Designing a minibinder for a bS18 acetyltransferase

A tryptophan sits on a strand of our target, among hydrophobic, acidic and basic neighbours. The protein is [ribosomal protein bS18]-alanine N-acetyltransferase from an unclassified Spirochaetota bacterium, and the sequence may cover just one domain.

Target: MSKNSSTMSPVIRKATADDLESICRIEQEGQGRWSRIQFADELKLNFSRVYVIEDGGAVIGFAVAWIVADEIQLNNIGIKKEFRRRGLGTLIMNKIIMHPDDAGPRKKIYLEVSAQNKPAILFYRNNGFIEMGRRKNYYDSIDAILMERELRT

Starting binder, 67 residues: MEDLTPKEEYEQAKKIVREYLPDITEEQLKFIADRLKRFFRRYIDYGYFYEKASEFIYAFYKNVVKQ

Folding the sequences together gives this model.
């Protein structure tokens, strides 16, 4: 692999408070549902994992997940707009699944997604998630679709 | 049984948390219940939900005690 052909490779690492501004800017490009305070609170929680994707010193993606018992709850994921459709969402999801901090193997990963968010639903299906149910009016008058993926060792 | 509204899910979550943690503050109860209610619809059978609930409640509780 030539150093000159790819100036940088994406690196996934745990977020710190210094990443909050970048995470918030990426969130605003997407659903925009999470505030800075919500992200800051996640950094304080023992069961929460906040990861960033860094490329060339710039944060270009993030994910927030809860790891409780043998389960993972994917709470938020965002990729900077100009870096979408390059497999980065799958890359950070796999980091959460395959390198769980402080824990043994996980059996399932869960998420909720707006029934109107077709691109995200397709992305999750392509990553092995299946629909398991719905929560009515979870997003005001819009249903949330519950999705899960069984994890293999 | 009727489907629960989000508000009714929250009230039921508070009730369940109090069964396991009777002496926590209202602020601690809100923190745990807000997070617990996200799991209600995963478990069609409420009996199975109760089996899992203590694991989630104590995981959340460890965070509020340290804060």
């Amino acid at each position: 692999m030539s150093k000159n052909s790819s100036t940088m490779s994406p690196v996934i690492r745990k977020a710190t408070a210094d990443d909050l501004e970048s995470i918030c800017r990426i969130e605003q490009e997407g659903q925009g549902r999470w505030s800075r305070i919500q992200f800051a609170d996640e950094l304080k929680l023992n069961f929460s994992r906040v990861y960033v994707i860094e490329d060339g010193g710039a944060v270009i993606g993030f994910a927030v997940a809860w790891i409780v018992a043998d389960e993972i709850q994917l709470n938020n994921i965002g990729i900077k707009k100009e870096f979408r459709r390059r497999g980065l969402g799958t890359l950070i999801m796999n980091k959460i699944i395959m390198h769980p901090d402080d824990a043994g193997p996980r059996k399932k990963i869960y998420l909720e997604v707006s029934a109107q968010n077709k691109p995200a639903i397709l992305f999750y299906r392509n990553n092995g998630f299946i629909e398991m149910g719905r929560r009515k009016n979870y997003y005001d008058s819009i249903d949330a679709i519950l999705m899960e993926r069984e994890l293999r060792t | 049984m009727e489907d629960l509204t989000p508000k009714e899910e929250y009230e039921q979550a508070k009730k369940i948390v109090r069964e396991y943690l009777p002496d926590i503050t209202e602020e601690q109860l809100k923190f745990i219940a807000d997070r617990l209610k996200r799991f209600f619809r995963r478990y069609i059978d409420y009996g199975y939900f109760y089996e899992k609930a203590s694991e989630f409640i104590y995981a959340f509780y460890k965070n509020v005690v340290k804060q």

Nobody has measured binding here; all structures and outcomes are computed predictions. Every substitution is made in the binder, on the best design so far, called the parent sequence. At the outset, the model cannot place the binder reliably.

Is it true that R38K and N63Q would leave predicted binding unaffected?

Result: No, it rises, and this becomes the parent sequence. The binder now has a defined position. K38, in its second helix, lies against target W66 and Q73, forms a salt bridge with E112 and hydrogen-bonds to Y138. Q63, in its third helix, hydrogen-bonds to the backbone of target K44 and N46 and rests on L45 and F47. Either new anchor could explain the gain.

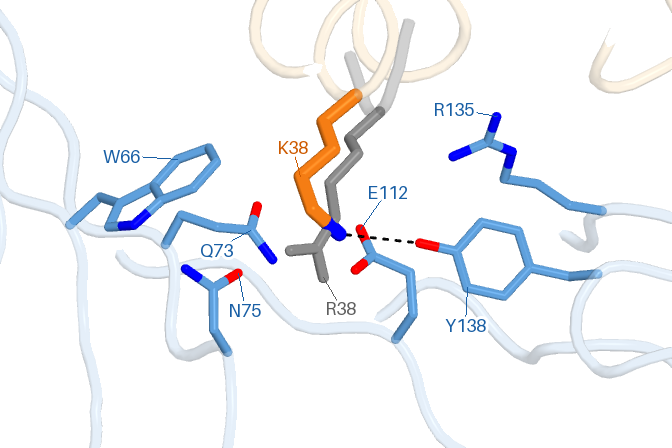
R38K beside target W66, Q73, E112 and Y138, with the old side chain gray, the new one orange and target residues blue. Throughout, dashed lines are the polar contacts of just the one model drawn; some don't hold up in repeat predictions, and the text doesn't count them.

In which direction do E9K and E55R push predicted binding?

Result: Sharply downward, and no reliable placement survives. In the parent sequence, E9 of the first helix pairs with target R135, while E55 of the third touches target A69. Both substitutions reverse a charge, and lysine would plausibly repel the arginine that glutamate attracts.

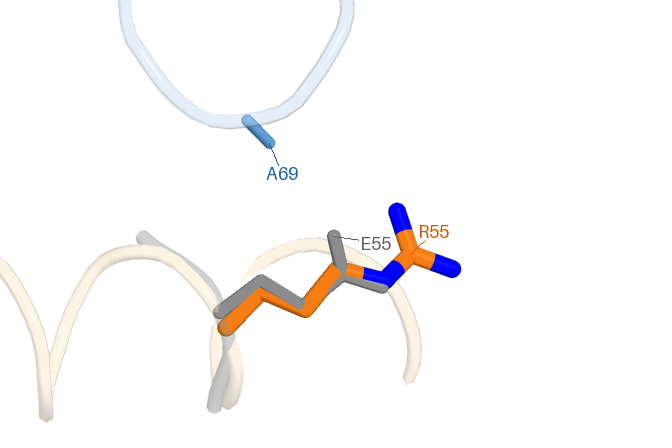
E55R near target A69, with the variant laid onto the earlier pose.

Is predicted binding worse or better with K52R and A59V?

Result: Better, and both join the parent sequence. Arginine at 52 preserves the salt bridges to target D70 and E71. Further along the third helix, alanine only grazes target F47 and V68, whereas valine fits against them, and binder F39 now reaches V68 too. Fuller hydrophobic packing is a likely explanation, though arginine may contribute.

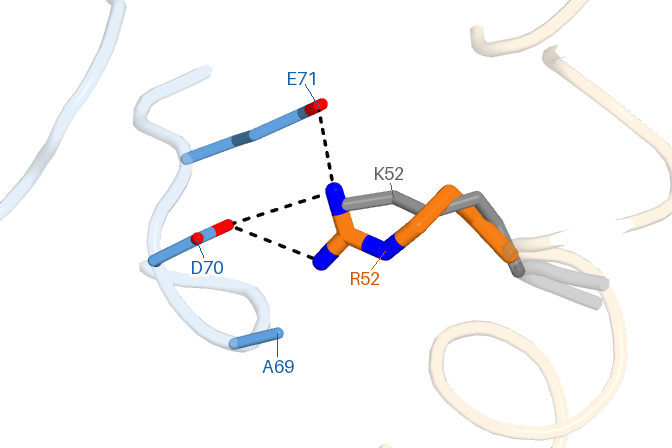
K52R beside target A69, D70 and E71.

If we introduce K38H and R41H, should we expect the binder to improve?

Result: No, expect a decline. H38 still meets target W66 but loses Q73 and the salt bridge to E112, probably because histidine is shorter and mostly uncharged. One turn away, H41 leans on target R135, which the arginine only brushes. Binder E55 also leaves target A69.

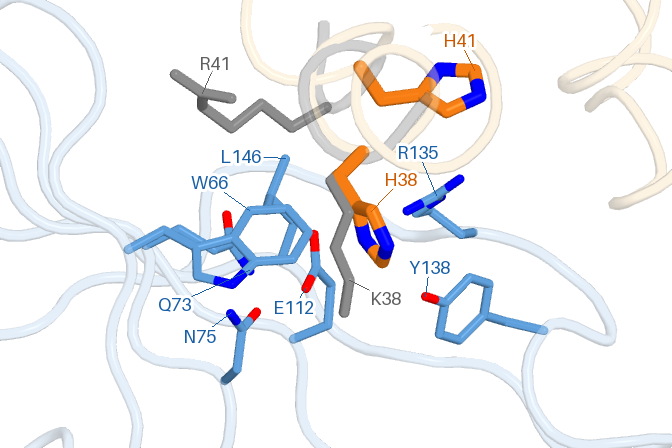
K38H and R41H among target W66, Q73, E112 and R135.

Is it true that R41H and F60V would leave predicted binding unaffected?

Result: No, it drops steeply, and the binder's position becomes uncertain. R41 has only glancing contacts, but F60 covers target F47, W66 and V68, a span too wide for valine. Since the previous design stays docked with H41, suspicion falls on the missing ring.

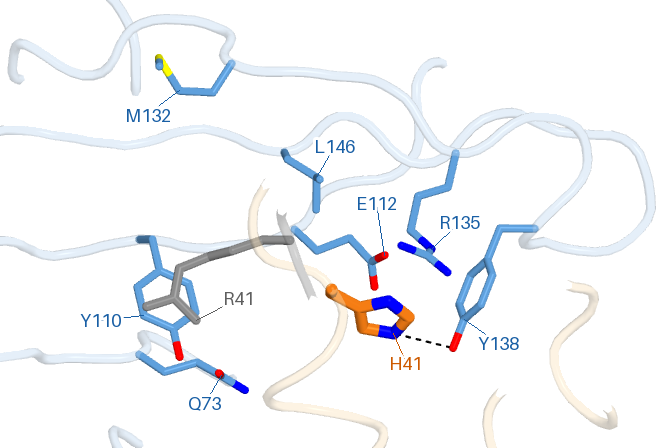
R41H near target M132, R135 and L146.

In which direction do K14L and Q63D push predicted binding?

Result: Downward. Position 14, in the first helix, has no lasting target contact with either residue. D63 keeps hydrogen bonds to target N46 but loses the one to the K44 backbone, perhaps because aspartate is shorter and lacks glutamine's amide donor. Binder F56 also slips off target E71.

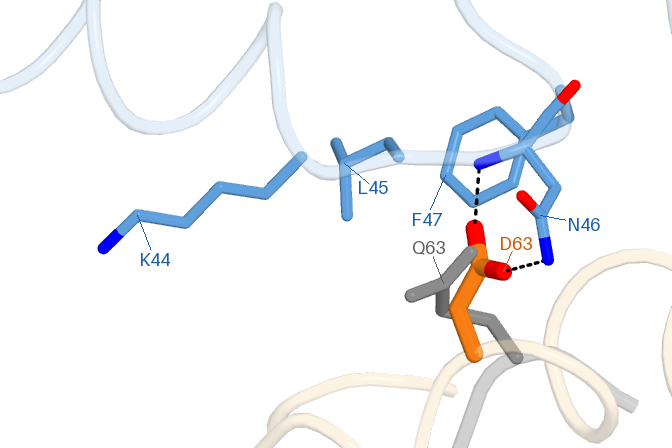
Q63D beside target K44, L45, N46 and F47.

Is predicted binding worse or better with E9G and R52Q?

Result: Much worse, with no dependable docking. Glycine removes the partner of target R135, and neutral glutamine cannot replace the salt bridges to target D70 and E71. Losing charge pairs at separate places probably explains this, although glycine may also loosen the first helix.

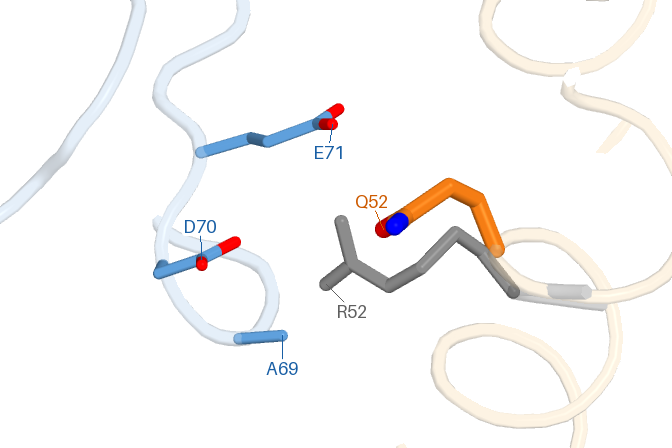
R52Q near target D70 and E71, with the variant laid onto the earlier pose.

If we introduce F31Y and R42Y, should we expect the binder to improve?

Result: No, expect a large decline, with the binding geometry unresolved. Both positions lie in the second helix, F31 against target L45 and F47, and R42 against target Y110. A hydroxyl may be unwelcome in the first, oily contact, or a rigid ring may fit the second poorly.

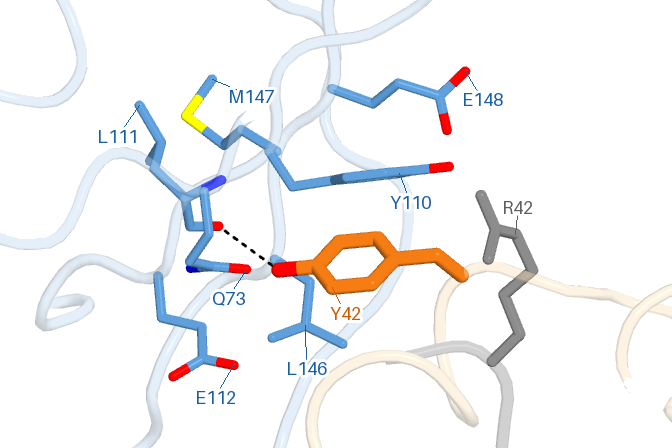
R42Y near target Q73, Y110 and E112.

Is it true that R42E and F60L would leave predicted binding unaffected?

Result: No, it falls heavily, and the model cannot settle on a placement. Glutamate replaces the arginine lying on target Y110, bringing negative charge near target E71. Leucine is hydrophobic but lacks the flat ring that meets target F47, W66 and V68. Either change could be responsible.

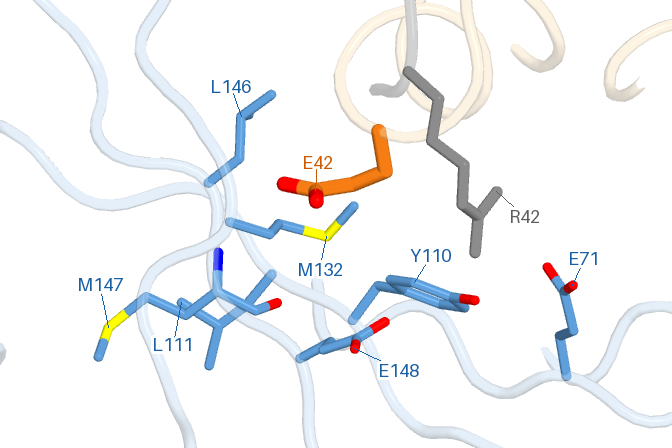
R42E near target E71 and Y110, with the variant laid onto the earlier pose.

In which direction do Y43K and K62P push predicted binding?

Result: Far downward. Loop position 43 has no persistent target contact before or after, and position 62 loses only a light touch on target N46. Binder F39 gains target W66 while E55 leaves A69. These shifts explain little, but proline may distort the third helix just beside Q63.

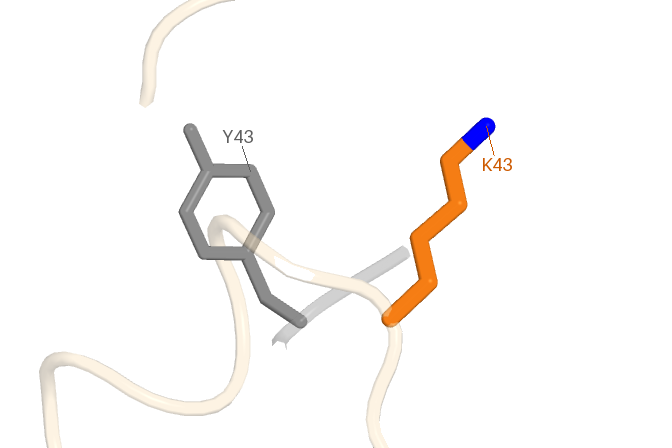
Y43K, with the old binder laid onto the new pose and no target residue close enough to draw.

Is predicted binding worse or better with E9M and F31V?

Result: Worse. Methionine can lie along target R135 but cannot form glutamate's salt bridge. Valine falls short of target L45 and F47, which phenylalanine reaches. Both losses plausibly matter.

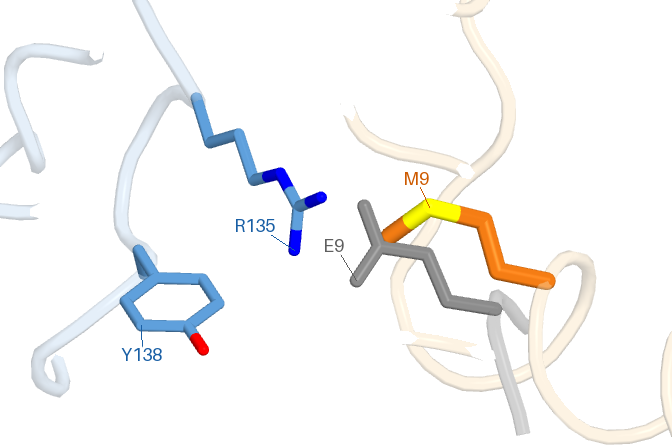
E9M beside target R135 and Y138.

If we introduce Y43E and E55Y, should we expect the binder to improve?

Result: No, expect it to weaken. Position 43 remains out of contact, and Y55 gives up glutamate's contact with target A69. Binder R42 also leaves target Y110, while F39 gains Q73. The interface appears to shift, without a clear culprit.

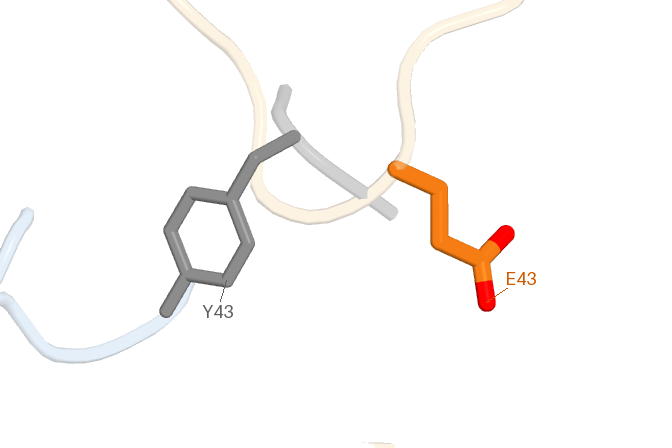
Y43E, with the old binder laid onto the new pose and no target residue near enough to show.

Is it true that E55T and K62L would leave predicted binding unaffected?

Result: No, it drops. Threonine hardly reaches target A69, and leucine loses lysine's faint contact with target N46. Although binder R41 gains target Y138, F56 loses E71 and F60 loses W66, suggesting that the third helix sits less snugly.

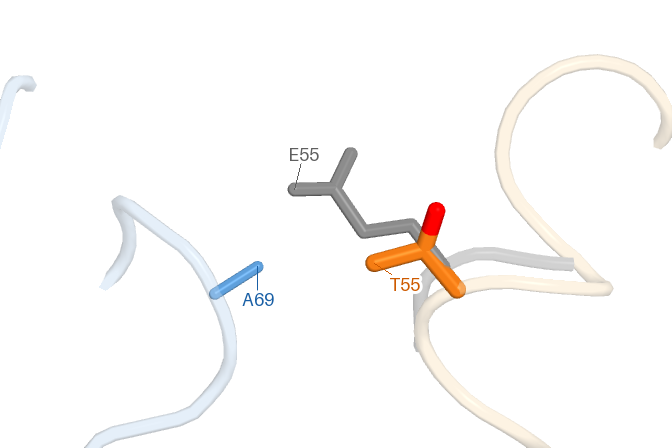
E55T beside target A69.

In which direction do E2M and F56Y push predicted binding?

Result: Upward, and both enter the parent sequence. Y56 retains the ring contacts with target V68 and E71 and adds a hydrogen bond to E71, as suits a hydroxyl where hydrophobic surface meets an acid. M2, in the opening loop, just brushes target R134, and binder E55 leaves target A69. The hydrogen bond is the likelier benefit, but is not tested alone.

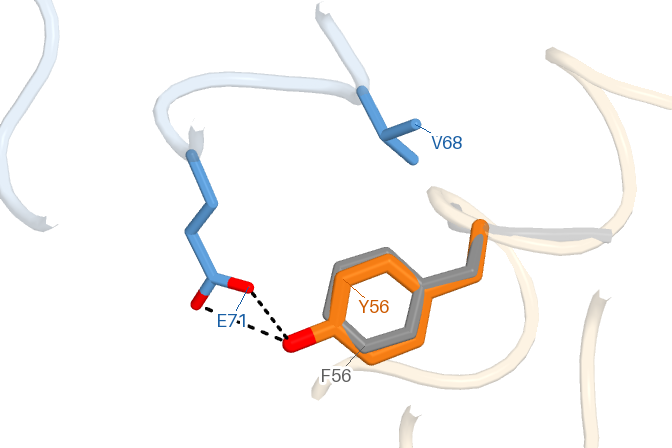
F56Y beside target V68 and E71.

Is predicted binding worse or better with F39Y and Q63D?

Result: Much worse. In the second helix, Y39 extends its contacts from target V68 to W66 and Y110, while D63 again loses the backbone bond to target K44. Binder Y43 gains a hydrogen bond to target E71 and E55 regains A69, but R42 loses its bond to Q73 and Y56 no longer lies against E71. The added contacts apparently cannot repay those displaced.

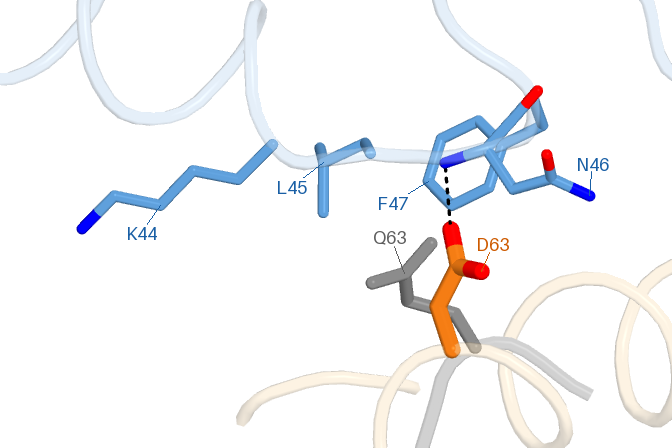
Q63D against target K44, L45, N46 and F47.

If we introduce M2G and E9K, should we expect the binder to improve?

Result: No, expect a decline. Glycine drops the marginal contact with target R134, and K9 puts positive charge beside target R135, probably replacing attraction with repulsion. Binder R41 moves from R135 to target E71, Q73 and Y110, while R42 loses its bond to Q73.

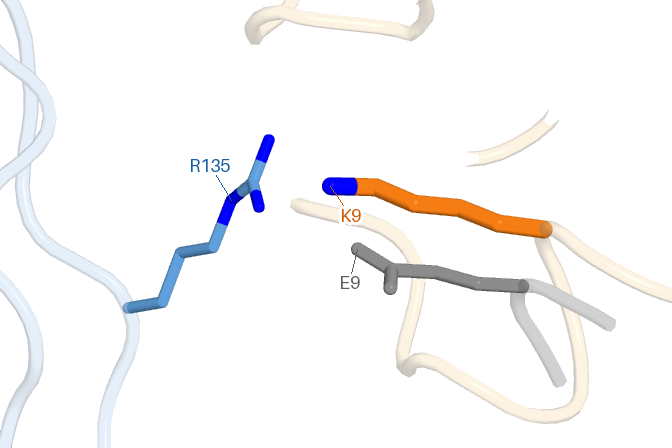
E9K beside target R135.

Is it true that Y46V and G47E would leave predicted binding unaffected?

Result: No, it rises, and both are kept. Neither of these third-helix positions holds a steady target contact before or after, though binder E55 returns to target A69. The contacts do not really explain the gain; replacing glycine may steady the helix.

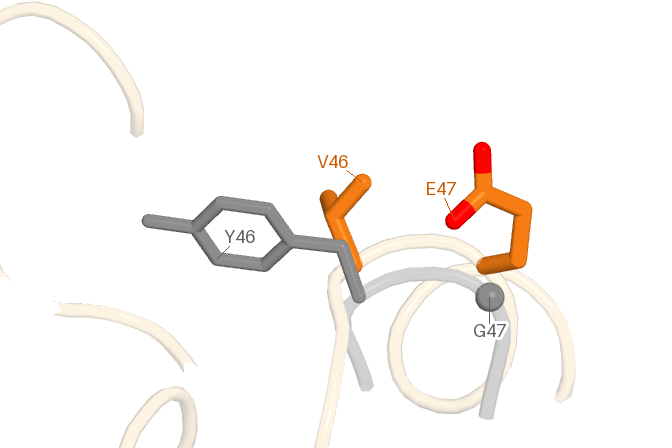
Y46V and G47E, with no target residue close enough to draw.

This last design is the best overall. It combines E2M, R38K, Y46V, G47E, K52R, F56Y, A59V and N63Q, has a confidently modelled interface, and is predicted to bind far better than the start.

Final binder: MMDLTPKEEYEQAKKIVREYLPDITEEQLKFIADRLKKFFRRYIDVEYFYERASEYIYVFYKQVVKQ

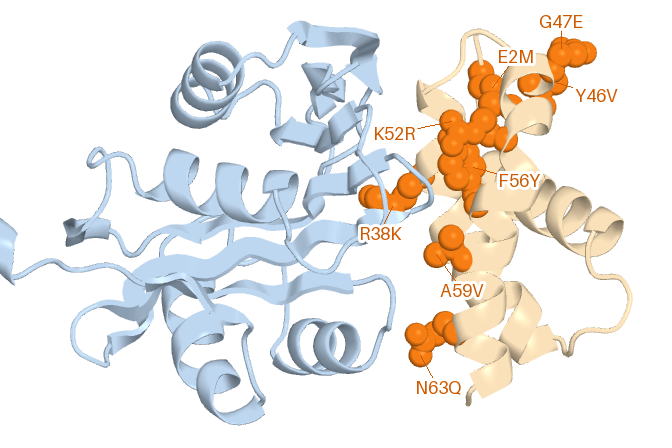
The final complex, with the target pale blue, the binder pale orange and side chains that differ from the start as orange spheres.

What does this target want from a binder? The predictions favor hydrophobic cover for target L45, F47, W66 and V68, supplied by phenylalanines at binder positions 31, 39 and 60 and valine at 59, with R35 lying alongside. Around that patch they favor complementary charges: binder E9 for target R135, K38 for E112, R42 for E71, and R52 for D70 and E71. They also favor tyrosine at 56 to hydrogen-bond with target E71, and glutamine at 63 to reach the backbone of target K44 and N46.

Since the substitutions come in pairs, individual verdicts remain inferences. With that caution, the predictions argue against shrinking binder F31 or F60, adding hydroxyls at 31 or 39, removing or reversing the paired charges, replacing E55, putting aspartate at 63, and placing proline in the third helix.